Biochemist: The target is a DUF6968 domain-containing protein from Arthrobacter, possibly a single domain of it: MSSTYEFAATAIIGSRTLHTPSGREVTIDLCAPERMPDAPNDWFCAYRIAGLEDNMIEGRALGIDALQALSLALVQVGDKLEADSTRLTFLEQDDLMLPTISTLDRQPLERLARNSSAIE

The starting nanobody, numbered sequentially along its chain, is: QVQLVESGGGLVQAEGSLRLSCLVSGDIFRLSVLGWYRQAPGKQREFVARILASGYTEYADSVRGRFTISKDNSKKTLYLQMGSLQPEDTAVYYCRLMFFEAYWGQGTQVTVSS

Here is the predicted structure of the unmutated complex.
Amino acid sequence: MSSTYEFAATAIIGSRTLHTPSGREVTIDLCAPERMPDAPNDWFCAYRIAGLEDNMIEGRALGIDALQALSLALVQVGDKLEADSTRLTFLEQDDLMLPTISTLDRQPLERLARNSSAIE
Amino acid sequence: QVQLVESGGGLVQAEGSLRLSCLVSGDIFRLSVLGWYRQAPGKQREFVARILASGYTEYADSVRGRFTISKDNSKKTLYLQMGSLQPEDTAVYYCRLMFFEAYWGQGTQVTVSS
Repeated sequence: MSSTYEFAATAIIGSRTLHTPSGREVTIDLCAPERMPDAPNDWFCAYRIAGLEDNMIEGRALGIDALQALSLALVQVGDKLEADSTRLTFLEQDDLMLPTISTLDRQPLERLARNSSAIE
Repeated sequence: QVQLVESGGGLVQAEGSLRLSCLVSGDIFRLSVLGWYRQAPGKQREFVARILASGYTEYADSVRGRFTISKDNSKKTLYLQMGSLQPEDTAVYYCRLMFFEAYWGQGTQVTVSS
């Protein structure tokens, strides 16, 4: 019948390493988007977050095409890390450089306009 | 938790019209892909129409020109205006929201008599 698609290490297309305050590594792995075999109009993009706690966090995001699934997977990762109580850094910065729901909001692109105004 | 509640179904004569509504709970309505699907007795659920967060719309060939999908972000309500209805449109109509995951309503029956 239908099968549940999940994380597959052989499909990883990108990774990032983050650090806890104690220096422990937290790894994000993102897989290539794929069509859902049971719903050919839907796509999924799986991901894994390892090292945050004893258990791995695995998930997937759905989308109407490969790019939407990929984009939403990254947003879901960003939101999960932001919601976690563990403080994480990327390149020793608190900004993990991951999208969140707020960056998905297409109303206004004010972020780009604000950066231009702030230079003044 | 996201919940979807359809309304507006019923019995209508051929060539008639109906308007379906889907009230959505949750803050993600504006960002979501929203759609209508339908399932006739003995058939698989099929796509009818969807509207993207941008407002871009897409329709199945069988309903293009007869059905119009729209939404009201302030009311968190998705609509399907169905015109020129035919007996072949008889089905349970389902509202769907997709944002990370897919969420479904329980469906509303539309019956078109000849």

Structural biologist: All structures and binding effects here are computed estimates that no experiment has tested.

Biochemist: The first step is R96Y in the binder's CDR3, where Arg96 forms a salt bridge with target Asp42. What happens?

Structural biologist: It ranks worse, with no reliable pose. Tyrosine has no positive charge to offer Asp42, which probably accounts for the drop.

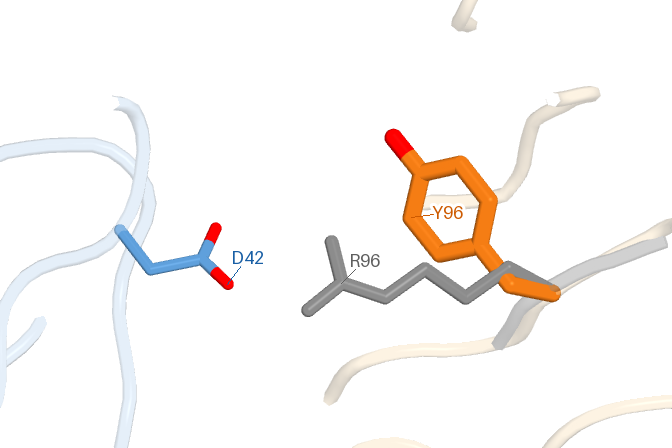
R96Y overlaid on the parent's pose near Asp42, with the old side chain gray, the new one orange and target residues blue. The close-ups each come from a single predicted structure, whose polar contacts are dashed; the description keeps to bonds found in a majority of the models.

Biochemist: Next is L31N/F100L. In CDR1, Leu31 rests against target Asp105. In CDR3, Phe100 makes a backbone hydrogen bond with target Leu62 and contacts helix residues Leu72, Val75 and Gln76.

Structural biologist: This is expected to be a weaker binder, and its placement is uncertain. Both swaps remove hydrophobic surface, so either could be responsible.

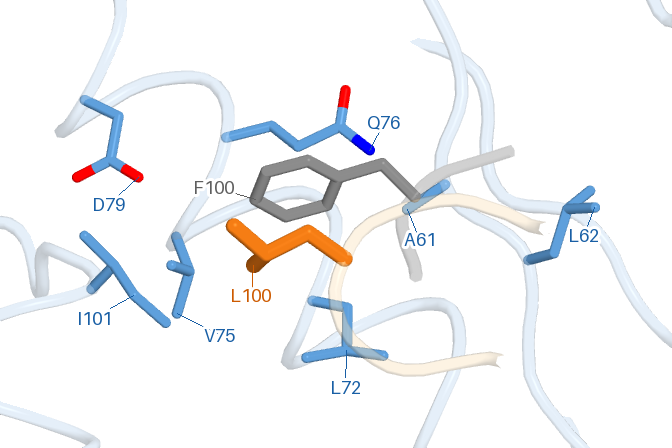
F100L near target Leu62, Leu72, Val75 and Gln76.

Biochemist: What about R30N? Arg30 in CDR1 pairs with the charge of target Asp105.

Structural biologist: It is inferior by the score, with no dependable binding mode. Asparagine is shorter and neutral, but that alone doesn't show that the salt bridge matters.

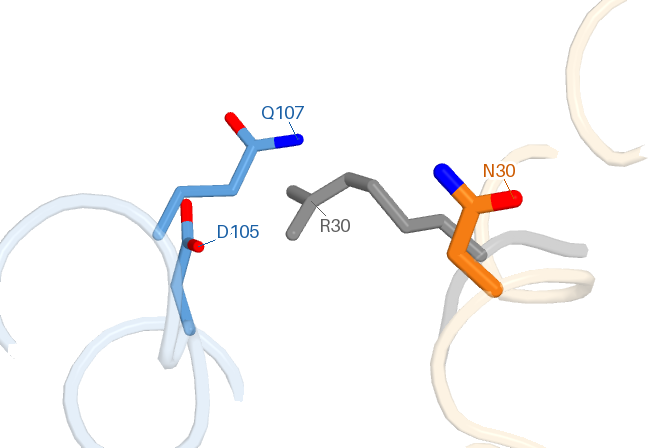
R30N beside target Asp105 and Gln107.

Biochemist: And M98Y/F100W? Met98 in CDR3 lies along target Leu62, Gly63 and Ile64, while Phe100 meets the helix.

Structural biologist: The pair ranks worse and finds no convincing pose. Two bulkier side chains may crowd the interface, though their effects can't be separated.

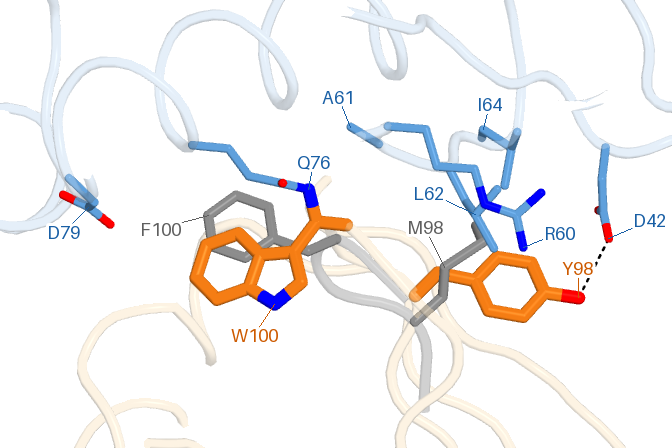
M98Y/F100W near target Leu62, Ile64, Gln76 and Asp79.

Biochemist: Then V33T/M98Q. Val33 in CDR1 touches target Ile64, as does Met98.

Structural biologist: This is expected to be a stronger binder and becomes the parent sequence. Thr33 only grazes target Ile64 and Gln68, while Gln98 contacts target Leu62 and hydrogen-bonds to its backbone. Polar groups may suit this strand's exposed backbone, but neither swap can take the credit alone.

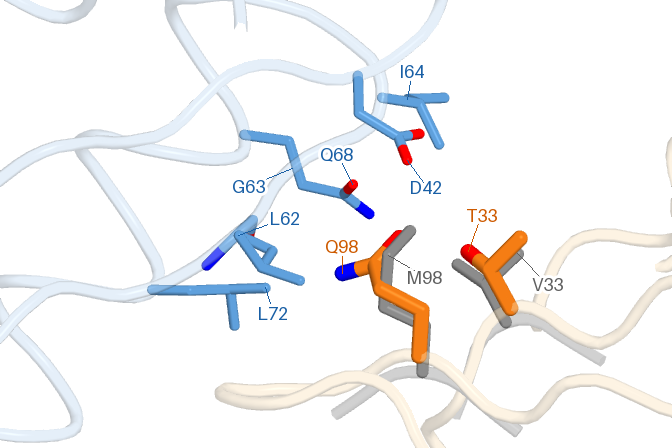
V33T/M98Q around target Leu62, Gly63, Ile64 and Gln68.

Biochemist: How does R50L fare? Arg50 in CDR2 just brushes target Asn41 and Ile64.

Structural biologist: It ranks far worse, and the pose becomes unreliable. Such light contacts don't explain so large a loss.

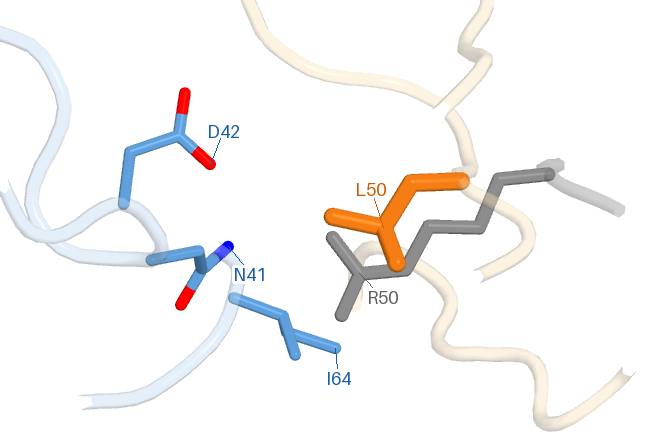
R50L near target Asn41, Asp42 and Ile64.

Biochemist: Now F100Y. In this parent, Phe100 keeps its backbone bond to target Leu62 and touches target Leu72, Val75, Gln76 and Ile101.

Structural biologist: It is far superior by the score and becomes the parent sequence. Tyr100 retains the backbone bond and helix contacts, reaches target Ala61, and hydrogen-bonds to target Asp79. The likely advantage is a ring that still covers the hydrophobic patch while its hydroxyl meets a carboxylate. Nearby, binder Phe99 gains contact with target Val75 and binder Glu101 bonds to target Gln76, although Gln98 loses its bond to Leu62.

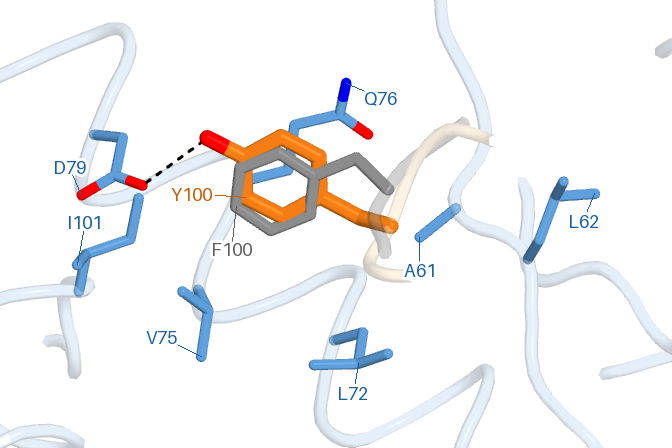
F100Y among target Ala61, Leu62, Leu72, Val75, Gln76 and Asp79.

Biochemist: What does Y100L do to that position, with its helix packing and bond to Asp79?

Structural biologist: A much weaker binder is expected, with no trustworthy pose. Leucine is hydrophobic, but it lacks both the flat ring and the hydroxyl, so it presumably covers less helix and leaves Asp79 unpartnered.

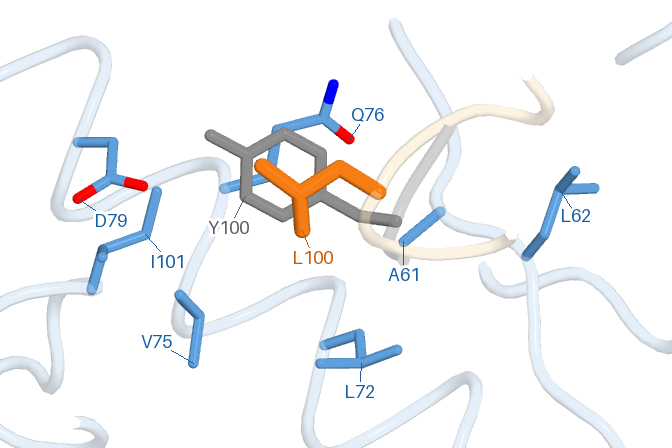
Y100L overlaid on the parent's pose near target Leu72, Val75 and Asp79.

Biochemist: Take F99L/Y100W. Phe99 sits against target Leu72, Val75, Ile101 and Leu104, next to Tyr100 on the helix.

Structural biologist: That ranks far worse and lacks a clear placement. Leucine may underfill the hydrophobic patch, and tryptophan, though aromatic, has a different shape and donor position from tyrosine. Either could contribute.

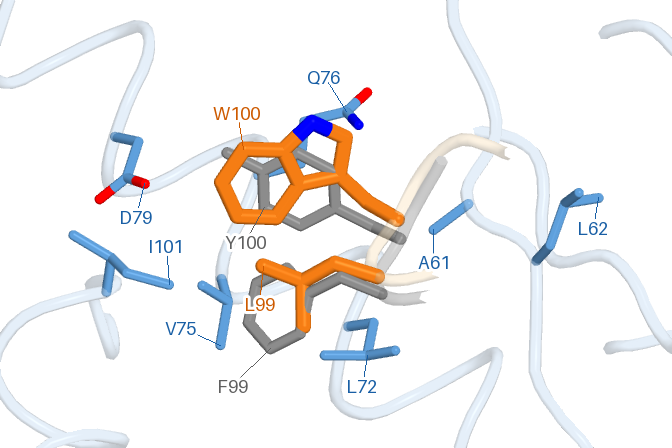
F99L/Y100W near target Leu72, Val75, Asp79 and Ile101.

Biochemist: And F99V/Y100A, at those same two helix-facing rings?

Structural biologist: By the score it is far inferior, with no settled pose. Shrinking both side chains probably strips away much of the central packing, along with the Asp79 bond.

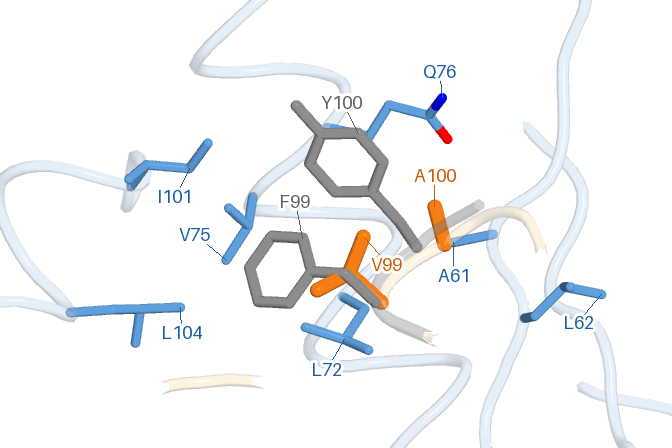
F99V/Y100A overlaid on the parent's pose near target Leu72, Val75, Ile101 and Leu104.

Biochemist: Y100I puts a branched side chain where tyrosine spans target Ala61 to Asp79. How does it do?

Structural biologist: It ranks far worse, without a credible pose. As with leucine, hydrophobicity alone appears unable to replace the ring's shape and reach.

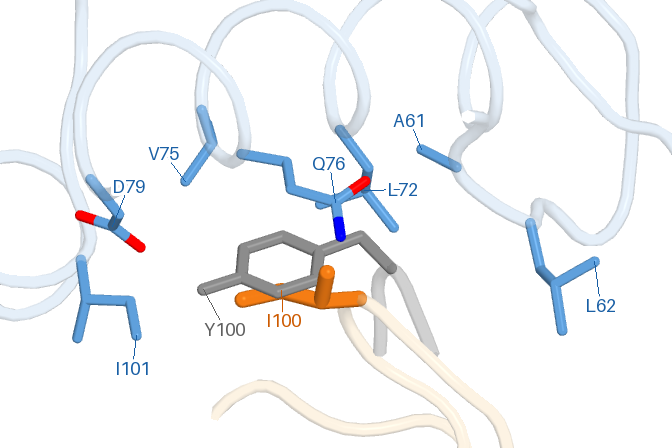
Y100I overlaid on the parent's pose near target Ala61, Val75 and Asp79.

Biochemist: Next, R30G. Arg30 now has both a salt bridge and a backbone hydrogen bond to target Asp105.

Structural biologist: The ranking is essentially unchanged, and the parent sequence keeps Arg30. Gly30 makes no lasting target contact, so those bonds seem dispensable here. Asparagine did cost something, but in an earlier parent, and the contacts don't explain the difference.

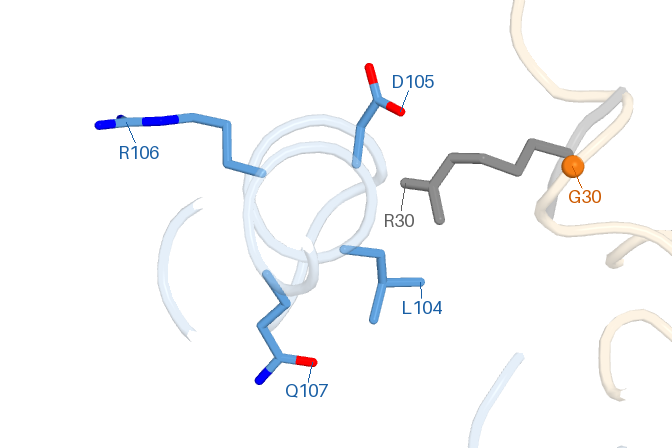
R30G near target Leu104, Asp105, Arg106 and Gln107.

Biochemist: What about L52F, where Leu52 in CDR2 leans on target Ile64?

Structural biologist: It is expected to be a weaker binder. Phe52 still contacts Ile64, so the extra bulk finds no new partner. The ring may simply fit less well.

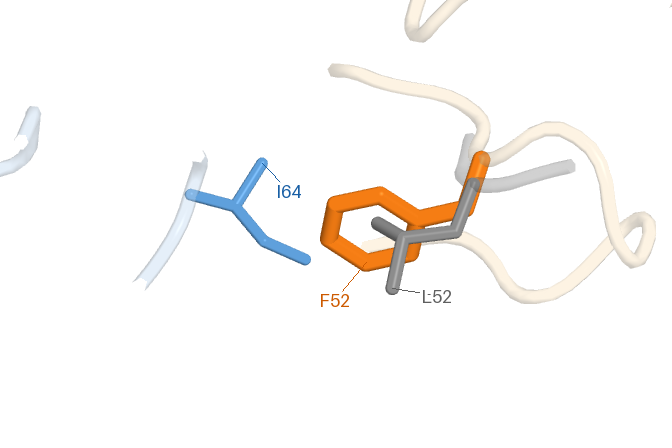
L52F beside target Ile64.

Biochemist: Then R96L, at the salt bridge to target Asp42.

Structural biologist: It ranks far worse. Leu96 has no persistent target contact, and binder Arg50 settling against target Ile64 doesn't compensate. With both tyrosine and leucine falling short, the charge pair looks important.

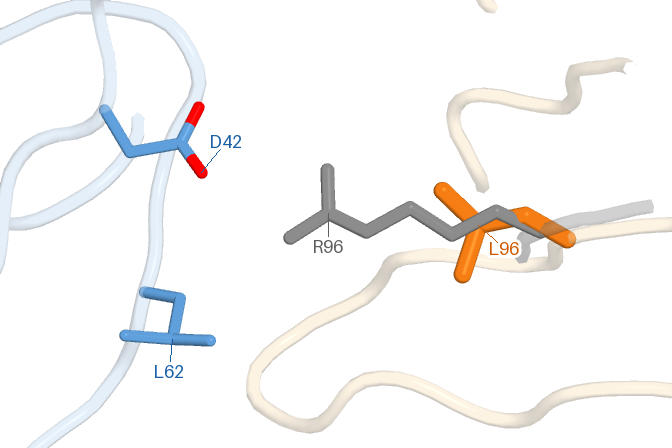
R96L near target Asp42 and Leu62.

Biochemist: Consider Q98Y/E101K. Gln98 lightly touches target Leu62, Gly63, Ile64, Gln68 and Leu72, and binder Glu101 hydrogen-bonds to target Gln76.

Structural biologist: A far weaker binder is expected, and no pose is well supported. Tyrosine may crowd the strand, while lysine reverses a charge and could disrupt the Gln76 bond. Tyr98 only ever appears alongside another swap, so its share is unclear.

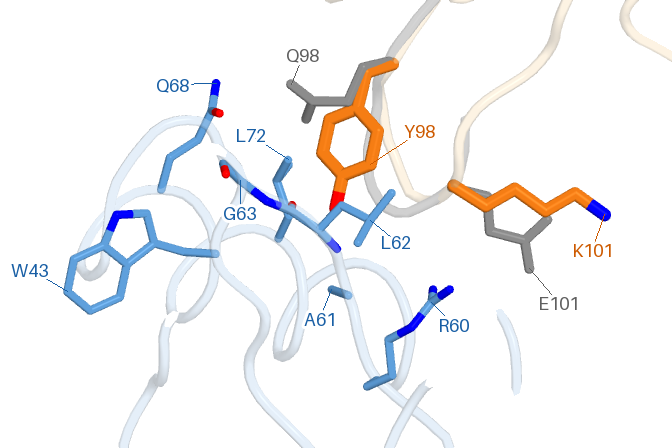
Q98Y/E101K overlaid on the parent's pose near target Arg60, Leu62, Gln68 and Leu72.

Biochemist: And F99L/A102V? Phe99 covers target Leu72, Val75, Ile101 and Leu104, while Ala102 in CDR3 skims target Leu62.

Structural biologist: It is far inferior by the score. Leu99 keeps Leu72 and Ile101 but loses Val75 and Leu104. Val102 presses against Leu62, and Tyr100 picks up target Ile101. Reduced coverage at position 99 is a plausible cause, though valine may also contribute.

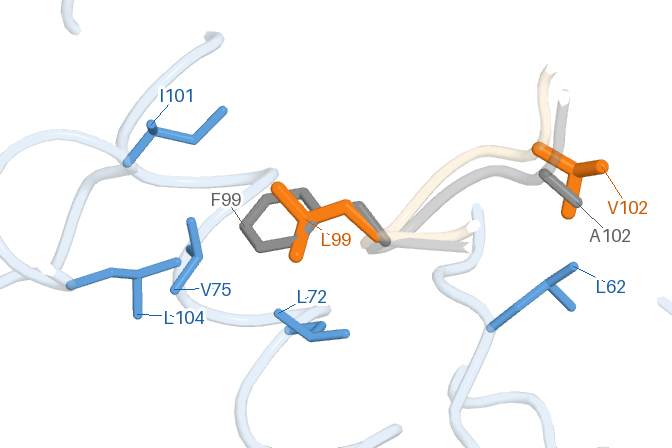
F99L/A102V near target Leu62, Leu72, Val75, Ile101 and Leu104.

Biochemist: Which design comes out best overall?

Structural biologist: The one carrying V33T/M98Q/F100Y, which ranks far better than the start and has a moderately confident predicted interface: QVQLVESGGGLVQAEGSLRLSCLVSGDIFRLSTLGWYRQAPGKQREFVARILASGYTEYADSVRGRFTISKDNSKKTLYLQMGSLQPEDTAVYYCRLQFYEAYWGQGTQVTVSS

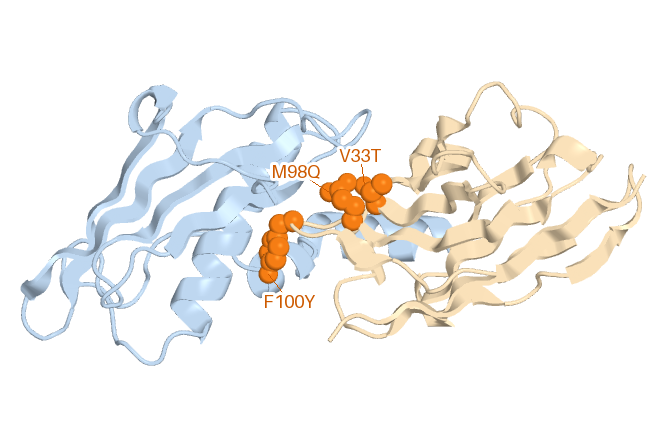
The final complex, with the target pale blue, the binder pale orange and the changed side chains as orange spheres.

Biochemist: So what does this target want from a binder?

Structural biologist: The predictions favor two neighboring aromatic rings in CDR3. Phe99 covers target Leu72, Val75, Ile101 and Leu104, while Tyr100 packs against the helix, pairs backbones with target Leu62 and bonds to target Asp79. They also favor a positive Arg96 opposite target Asp42, and retaining Arg50 despite its sparse contacts.

Around that core, Leu52 and Thr33 meet target Ile64, Ile28 and Leu31 lie along the helix bearing target Ile101 and Leu104, and binder Glu101 bonds to target Gln76. Thr33 and Gln98 are favored as a pair, and position 30 tolerates glycine.

The swaps to avoid are aliphatic residues at 100, uncharged ones at 96, leucine at 50 and phenylalanine at 52. Smaller residues at 99, tryptophan at 100, tyrosine at 98 and lysine at 101 also look unfavorable, though the evidence comes only from combined swaps.